Side-chain replacements in a minibinder for a SAM-dependent methyltransferase

The target was a SAM-dependent methyltransferase, or possibly one domain of it: MTEVSTRSVRDAAVATRLRRTTALDVPEEFETWSVSDLADWLHDTEDDPQVSDEDFYQARKAVQMLGVEDV

The starting binder had 90 residues: PSLKFLKELSDMVIEMLEAPAPSLEAKEDKATNLLAVFEVMQKILTGKEFKKALKKSRGMISNFLTDVKNKTKNEKLRKDITDFLKILAN

Predicted complex (target, then binder):
């Protein structure tokens, strides 16, 4: 059973922001991903030719909600 | 959720509100982040708990979001803010 925390709220908020601001497919389990998983996903998204520059920009902004300068 | 957790959420929201946002784009970004956090909070808290967590910051939230609503050219963001302000007012 996963404990609810402010970190888990921030993780869920990243997924929520992506759904509000981009056309990207955001799987339901996205909210449980680690910072490392998010960084990997962001790098893959940057390299994906079907993802617009605007959607990538918004994805990077969403991941920055986790708040660390060196993600 | 415990009273400690509600206080932690309250502090998090206040910290987010206090973060500097010097440009309209930064303000829109901040509003978008706040709305996402509020949506998650509404999913995990009862209405009573949600209101309690935001009690201290309610005025700051309303003032900030209204300012962004009035300035933004992003119609989706304006609608999302409008919808949330109705929730906050209830």
């Amino acid at each position: 059973m996963t404990e609810v925390s402010t970190r888990s709220v921030r993780d869920a908020a990243v997924a929520t922001r992506l759904r509000r601001t981009t056309a990207l497919d955001v799987p339901e389990e996205f909210e449980t991903w680690s910072v490392s998983d998010l960084a990997d996903w962001l790098h893959d998204t940057e390299d994906d030719p079907q993802v617009s520059d605007e959607d990538f920009y918004q994805a990077r902004k969403a991941v920055q909600m986790l708040g660390v300068e060196d993600v | 959720p415990s009273l400690k957790f509600l206080k932690e959420l309250s502090d998090m929201v206040i910290e987010m509100l206090e973060a500097p946002a010097p440009s309209l784009e930064a303000k829109e970004d901040k509003a978008t982040n706040l709305l996402a956090v509020f949506e998650v909070m509404q999913k995990i808290l009862t209405g009573k708990e949600f209101k309690k967590a935001l009690k201290k910051s309610r005025g700051m939230i309303s003032n900030f979001l209204t300012d962004v609503k009035n300035k933004t050219k992003n119609e989706k963001l304006r609608k999302d803010i409008t919808d949330f302000l109705k929730i906050l007012a209830n």

The site lay mainly along a helix near the target's N-terminus. From the binder's first helix, Phe5 rested on target Val4, Ser5 and Thr6, Leu9 on Val9, and Met12 on Thr6 and Arg10. From its second helix, Ala36 and Val40 covered target Val9, Ala12, Ala13 and Thr16. Farther along, binder Asp29 paired with target Arg17 and Lys61, and binder Glu39 and Asp80 with target Arg20.

All structures and effects on binding here are a prediction model's presumably reasonable guesses, and none was measured. Each round made replacements in the baseline, the best binder up to that point.

Round 1 tested Leu9Val + Asp29Met + Glu39Leu + Val40Ala, and the predicted result was a large loss of binding. The variant could not be placed reliably on the target. The replacements removed acids that had paired with target Arg17, Lys61 and Arg20 and shortened side chains covering target Val9. Either change could have been responsible.

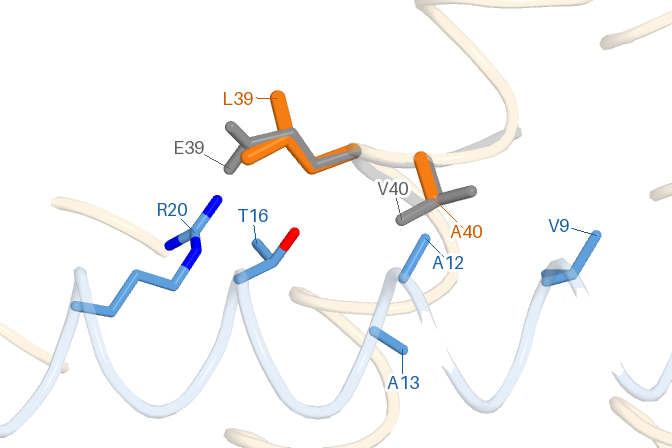
Val40Ala + Glu39Leu laid onto the earlier pose near target Val9, Ala12, Ala13, Thr16 and Arg20, with old side chains gray, new ones orange and target residues blue. Throughout, dashed lines are the polar contacts of just the one model drawn; the discussion ignores those that don't recur across predictions.

In round 2, Met12Tyr + Glu25Arg was expected to strengthen binding and became the baseline. Tyr12 lay against target Thr6 and Arg10 as methionine had, while Arg25 gave up a hydrogen bond to target Tyr57. Binder Val37 gained packing against target Ala13, binder Asn33 shifted its packing from target Met65 to Arg17, and the salt bridge to target Lys61 disappeared. These exchanges did not clearly explain the gain.

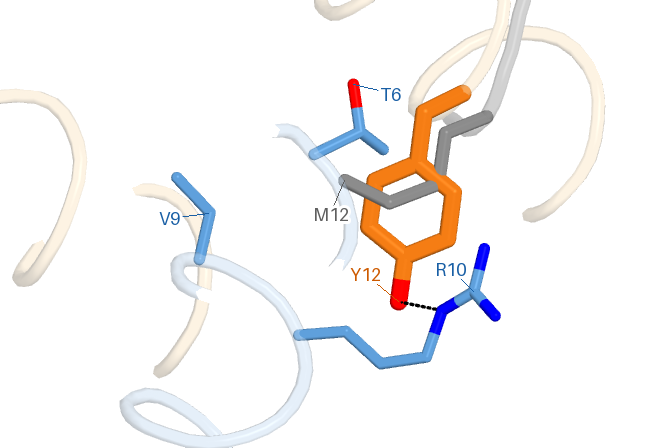
Met12Tyr beside target Thr6, Val9 and Arg10.

For Asp29Gln + Leu35Trp + Val37Met + Val40Tyr, in round 3, the computed verdict was much weaker binding, with no dependable bound arrangement. Binder Val37 and Val40 had fitted against target Ala13, and Val40 also against Val9 and Ala12. Alanines let helices approach closely, so larger side chains may have held them apart. Gln29 also lacked the charge to pair with target Arg17.

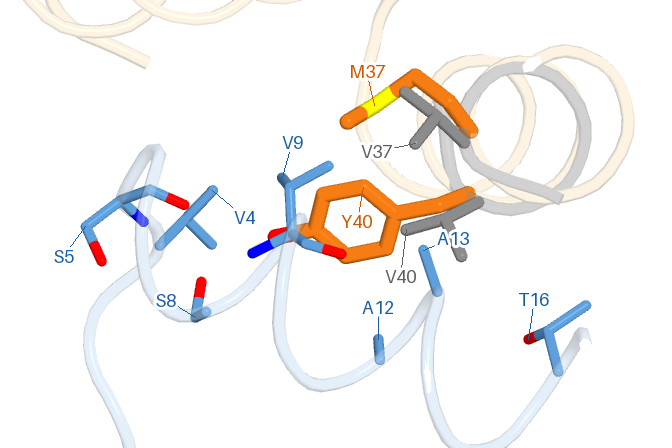
Val40Tyr + Val37Met laid onto the earlier pose near target Val9, Ala12, Ala13 and Thr16.

In round 4, Leu9Ala + Glu39Asp was flagged for a predicted loss of affinity. Leu9 had covered target Val9, whereas alanine only grazed Thr6. Asp39 kept the salt bridge to target Arg20 but, being one methylene shorter, lost the packing on Thr16. New packing by binder Phe5 and Ile44 apparently did not compensate for the shorter side chains.

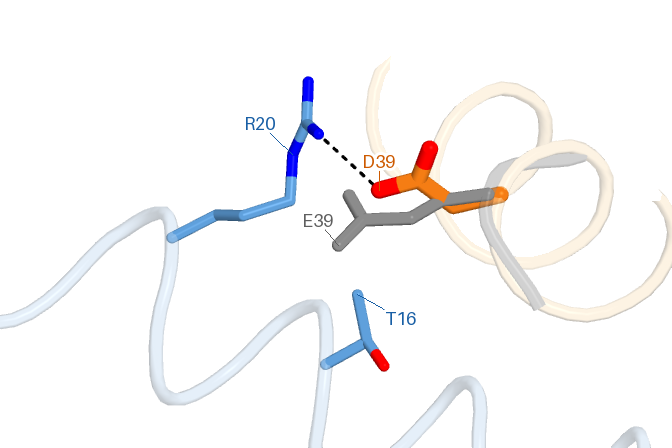
Glu39Asp beside target Thr16 and Arg20.

Round 5 compared Leu35Glu + Glu39Trp with the baseline, and modelled binding was far weaker, with no credible placement. Leu35 had only brushed target Arg20, but Glu39 had paired with it while lying across Thr16. Exchanging that acid for a bulky neutral ring was the likelier cause, although it was not tested alone.

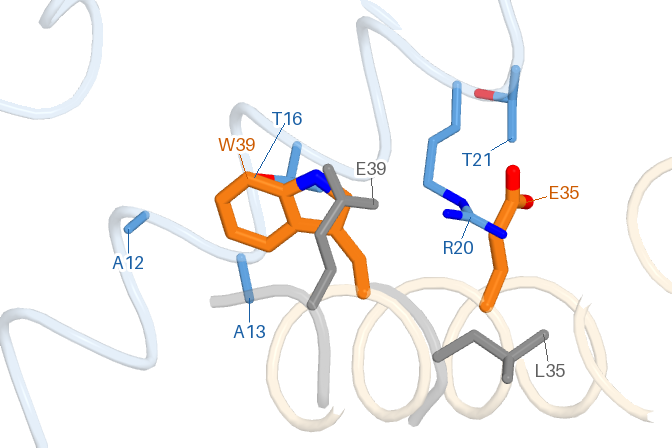
Glu39Trp + Leu35Glu laid onto the earlier pose near target Thr16, Arg20 and Thr21.

When the binder took on Phe5Glu + Tyr12Met + Thr32Asp + Asn33Asp in round 6, the predicted result was improved binding, and all four replacements were carried forward. Asp33 turned a hydrogen bond with target Arg17 into a salt bridge, and Asp32 reached target Thr21 as well as Arg17. Met12 kept the tyrosine's contacts. Glu5 held target Val4 but released Ser5, while binder Pro1 and Ile44 settled against target Val4, and binder Leu9 against Thr6. Both the added negative charge around the arginine and the new packing plausibly contributed.

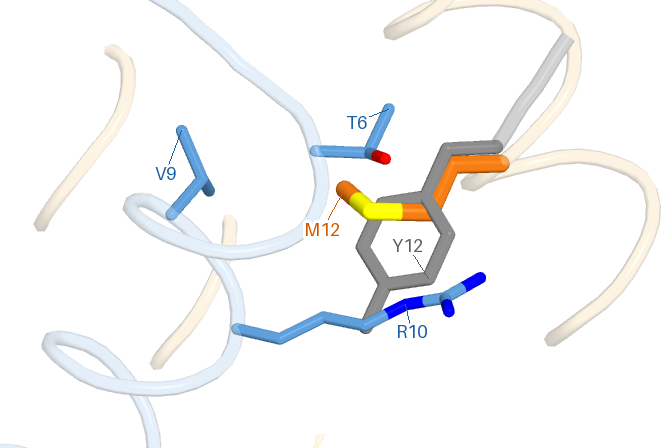
Tyr12Met beside target Thr6, Val9 and Arg10.

In round 7, Glu8Phe + Leu35Phe was expected to weaken binding greatly. The rings packed against target Thr6 and Arg20, respectively, where the old side chains had scarcely reached. However, binder Leu9 lost Thr6, and binder Lys76 lost a hydrogen bond to the Arg20 backbone. The new contacts may have displaced more useful ones.

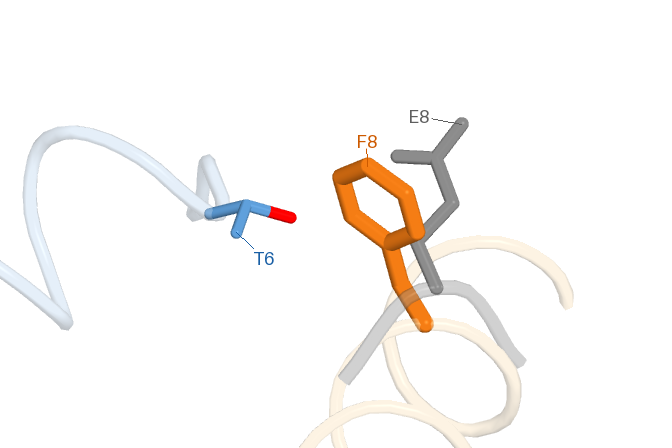
Glu8Phe beside target Thr6.

For Arg25Thr + Asp32Asn, in round 8, the computed verdict was essentially unchanged binding, and the baseline stood. Thr25 dropped a salt bridge that Arg25 had by then formed with target Glu54, while Asn32 preserved the packing on target Arg17 and Thr21. Unless their effects cancelled, neither that bridge nor the charge at binder position 32 mattered much.

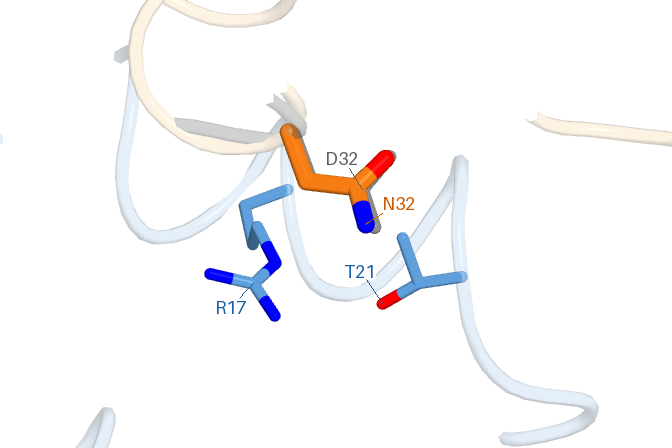
Asp32Asn beside target Arg17 and Thr21.

In round 9, Glu5Phe + Arg25Glu + Asp32Phe + Asp33Asn was flagged for a large predicted loss of affinity. Asn33 touched target Met65 but offered Arg17 a hydrogen bond in place of a salt bridge. Phe32 kept the aspartate's partners, and Glu25 traded target Glu54 for Tyr57. Phe5 spread over target Val4, Ser5 and Thr6, while the packing that binder Pro1, Leu9 and Ile44 had gained in round 6 vanished. This reversal suggested roles for binder positions 5 and 33, though the ring at 32 could also have hurt.

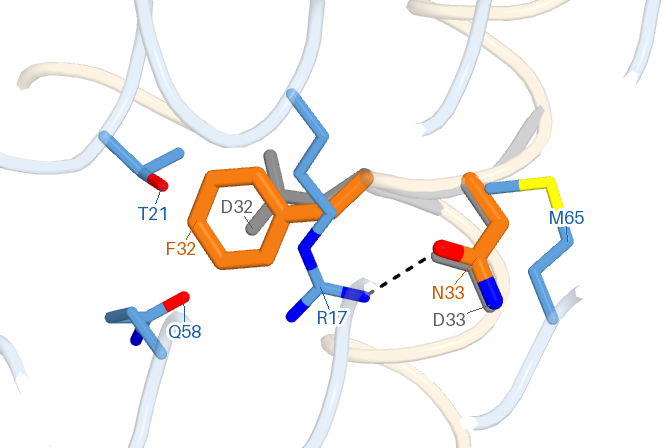
Asp32Phe + Asp33Asn near target Arg17, Thr21, Gln58 and Met65, with the old binder laid onto the new pose.

Set against the baseline in round 10, Val40Ala + Ile44Glu was modelled as much weaker. Ala40 still met target Ala12 and Ala13 but fell short of Val9. Glu44 lost target Met1 and put a charge beside the nonpolar Val4. Target Arg20 gained binder Asp32 as a partner but lost Glu39 and Lys76, and binder Glu5 moved near the like-charged target Glu3. Reduced hydrophobic cover probably unsettled the wider interface.

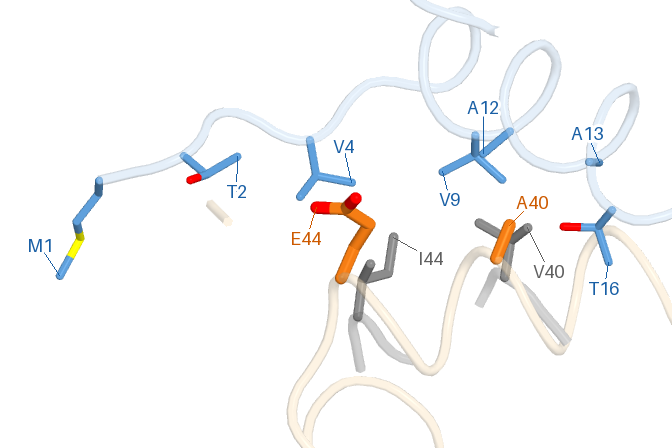
Val40Ala + Ile44Glu beside target Met1, Val4, Val9, Ala12 and Ala13.

With Pro1Glu + Glu5Trp, in round 11, the predicted result was a loss of binding. Glu1 gave up the proline's contact with target Val4. Trp5 extended from target Val4 to Ser5, Thr6 and Val9, but binder Leu9 lost Thr6 and binder Ile44 lost Val4. As in round 9, an aromatic residue at position 5 seemed to pack at its neighbors' expense.

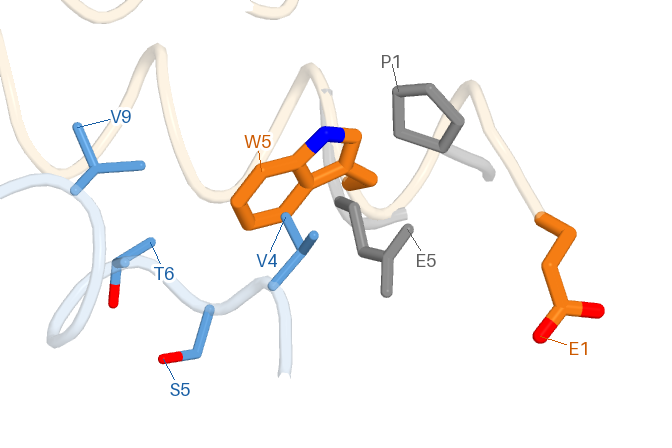
Glu5Trp + Pro1Glu beside target Val4, Ser5, Thr6 and Val9.

In round 12, Glu5Asp + Arg25Glu was expected to strengthen binding and became the baseline. The shorter Asp5 still rested on target Val4. Glu25 lost the bridge to target Glu54 and found no lasting partner, while binder Asp33 added packing against target Arg17. A more negative binder may have suited this arginine-rich site, but the direct contacts explained little.

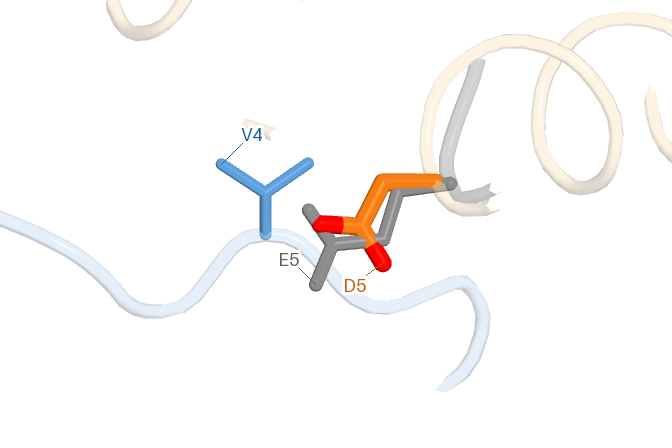
Glu5Asp beside target Val4.

For Met12Glu + Ala36Leu + Val37Trp + Ile44His, in round 13, the computed verdict was much weaker binding, and the binder's position was uncertain. Ala36 had nestled against target Ala13, Thr16 and Arg17, with Val37 also on Ala13, so leucine and tryptophan probably lacked room. The other replacements put polar groups where Met12 had covered target Thr6 and Arg10 and Ile44 had covered target Thr2 and Val4.

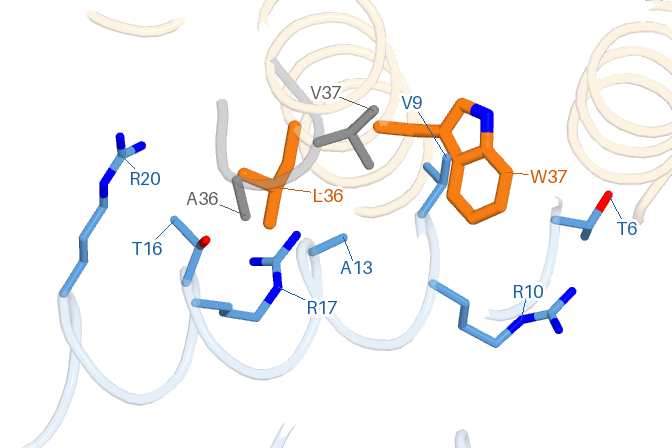
Ala36Leu + Val37Trp beside target Val9, Arg10, Ala13, Thr16 and Arg17.

In round 14, Glu25Arg + Asp33Tyr + Ala36Ser + Gln42Glu was flagged for a steep fall in predicted affinity. Tyr33 lay across target Ala13, Val14 and Arg17 and hydrogen-bonded to the Arg10 backbone, but forfeited the salt bridge to Arg17. Ser36 added hydrogen bonds to target Arg20 and the Arg17 backbone. Arg25 regained target Glu54, and position 42 stayed out of steady contact. Target Arg20 exchanged binder Glu39 for Asp32 and came near the positive binder Lys76. Poorer charge pairing apparently outweighed the added contacts.

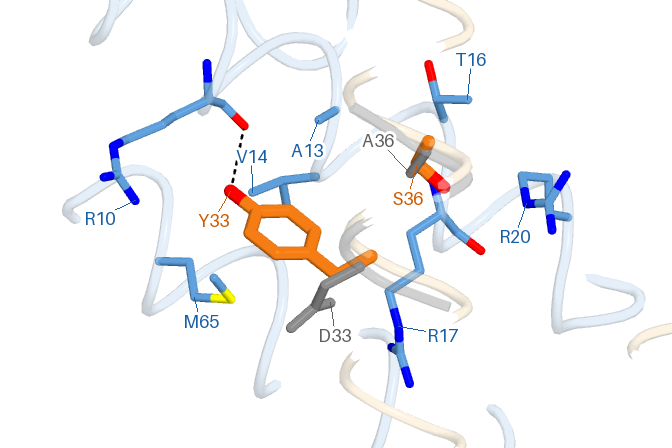
Ala36Ser + Asp33Tyr beside target Arg10, Ala13, Val14, Thr16, Arg17 and Arg20.

Compared with the baseline in round 15, Glu8Phe + Ile44Leu was modelled as far weaker, and the binder docked differently. Position 8 went from skimming target Thr6 to lying on Arg10, Val14 and Met65, while position 44 moved from target Thr2 and Val4 to Val9. Phe8 had also been present in round 7, making it the stronger suspect, though it was never isolated.

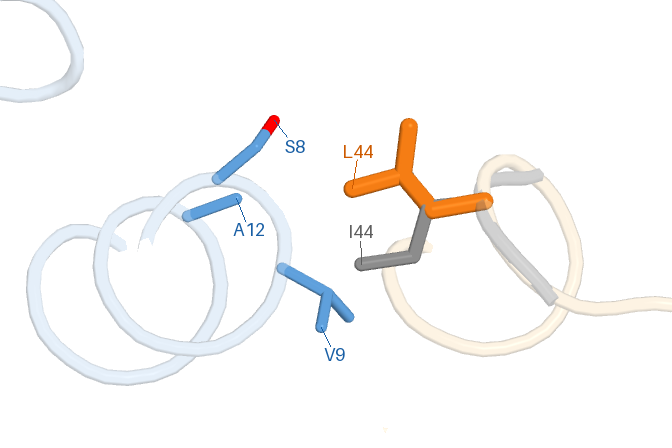
Ile44Leu near target Ser8, Val9 and Ala12, with the old binder laid onto the new pose.

When the binder took on Leu9Ser + Met12Leu + Asp29Tyr + Asp33Tyr in round 16, the predicted result was a large loss of binding. Ser9 hardly reached target Thr6 and Val9, and Leu12 kept target Arg10 but lost Thr6. Tyr29 lay on target Arg17 and Lys61, and Tyr33 on target Ala13, Val14, Arg17 and Met65, yet neither could replace the aspartates' salt bridges to Arg17. Binder Lys76 also lost its hydrogen bond to target Arg20. Lost charge pairing and thinner packing on the first helix were both plausible causes.

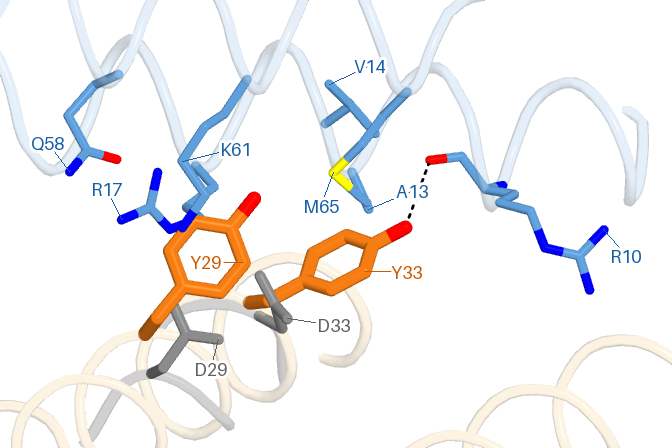
Asp33Tyr + Asp29Tyr beside target Arg10, Ala13, Val14, Arg17, Lys61 and Met65.

The best design overall was the baseline established in round 12: PSLKDLKELSDMVIEMLEAPAPSLEAKEDKADDLLAVFEVMQKILTGKEFKKALKKSRGMISNFLTDVKNKTKNEKLRKDITDFLKILAN

It differed from the start only by Phe5Asp + Thr32Asp + Asn33Asp, since positions 12 and 25 had reverted. It was predicted to bind far better than the starting design, through a confidently modelled interface.

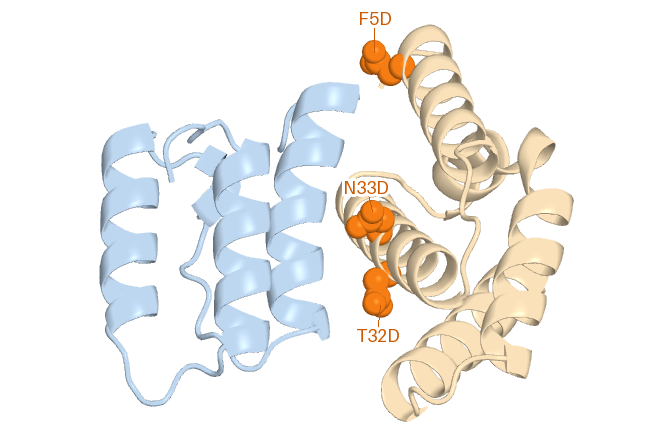
The whole final complex, with the target pale blue, the binder pale orange and the side chains that differ from the start as orange spheres.

The predictions favored a binder that met the target's arginines with acids: Asp29 and Asp33 at target Arg17, Glu39 and Asp80 at target Arg20, and Glu15 at target Arg10. Glutamate at binder position 39 was also long enough to cover target Thr16, while position 32 appeared to accept aspartate or asparagine. Against the target's alanine-rich face they favored compact nonpolar side chains, the binder's Ala36, Val37 and Val40. Binder Pro1, Leu9, Met12 and Ile44 covered the target's N-terminal stretch, alongside a small acid at position 5.

Because replacements always came in groups, these preferences remained inferences. The predictions argued against enlarging binder positions 36, 37 and 40, trimming Leu9 or Val40, removing the acids at 29, 33 and 39, and placing aromatic rings at 5, 8 or 35. On this target, added contacts generally did not make up for disturbed packing or lost charge pairing with the arginines.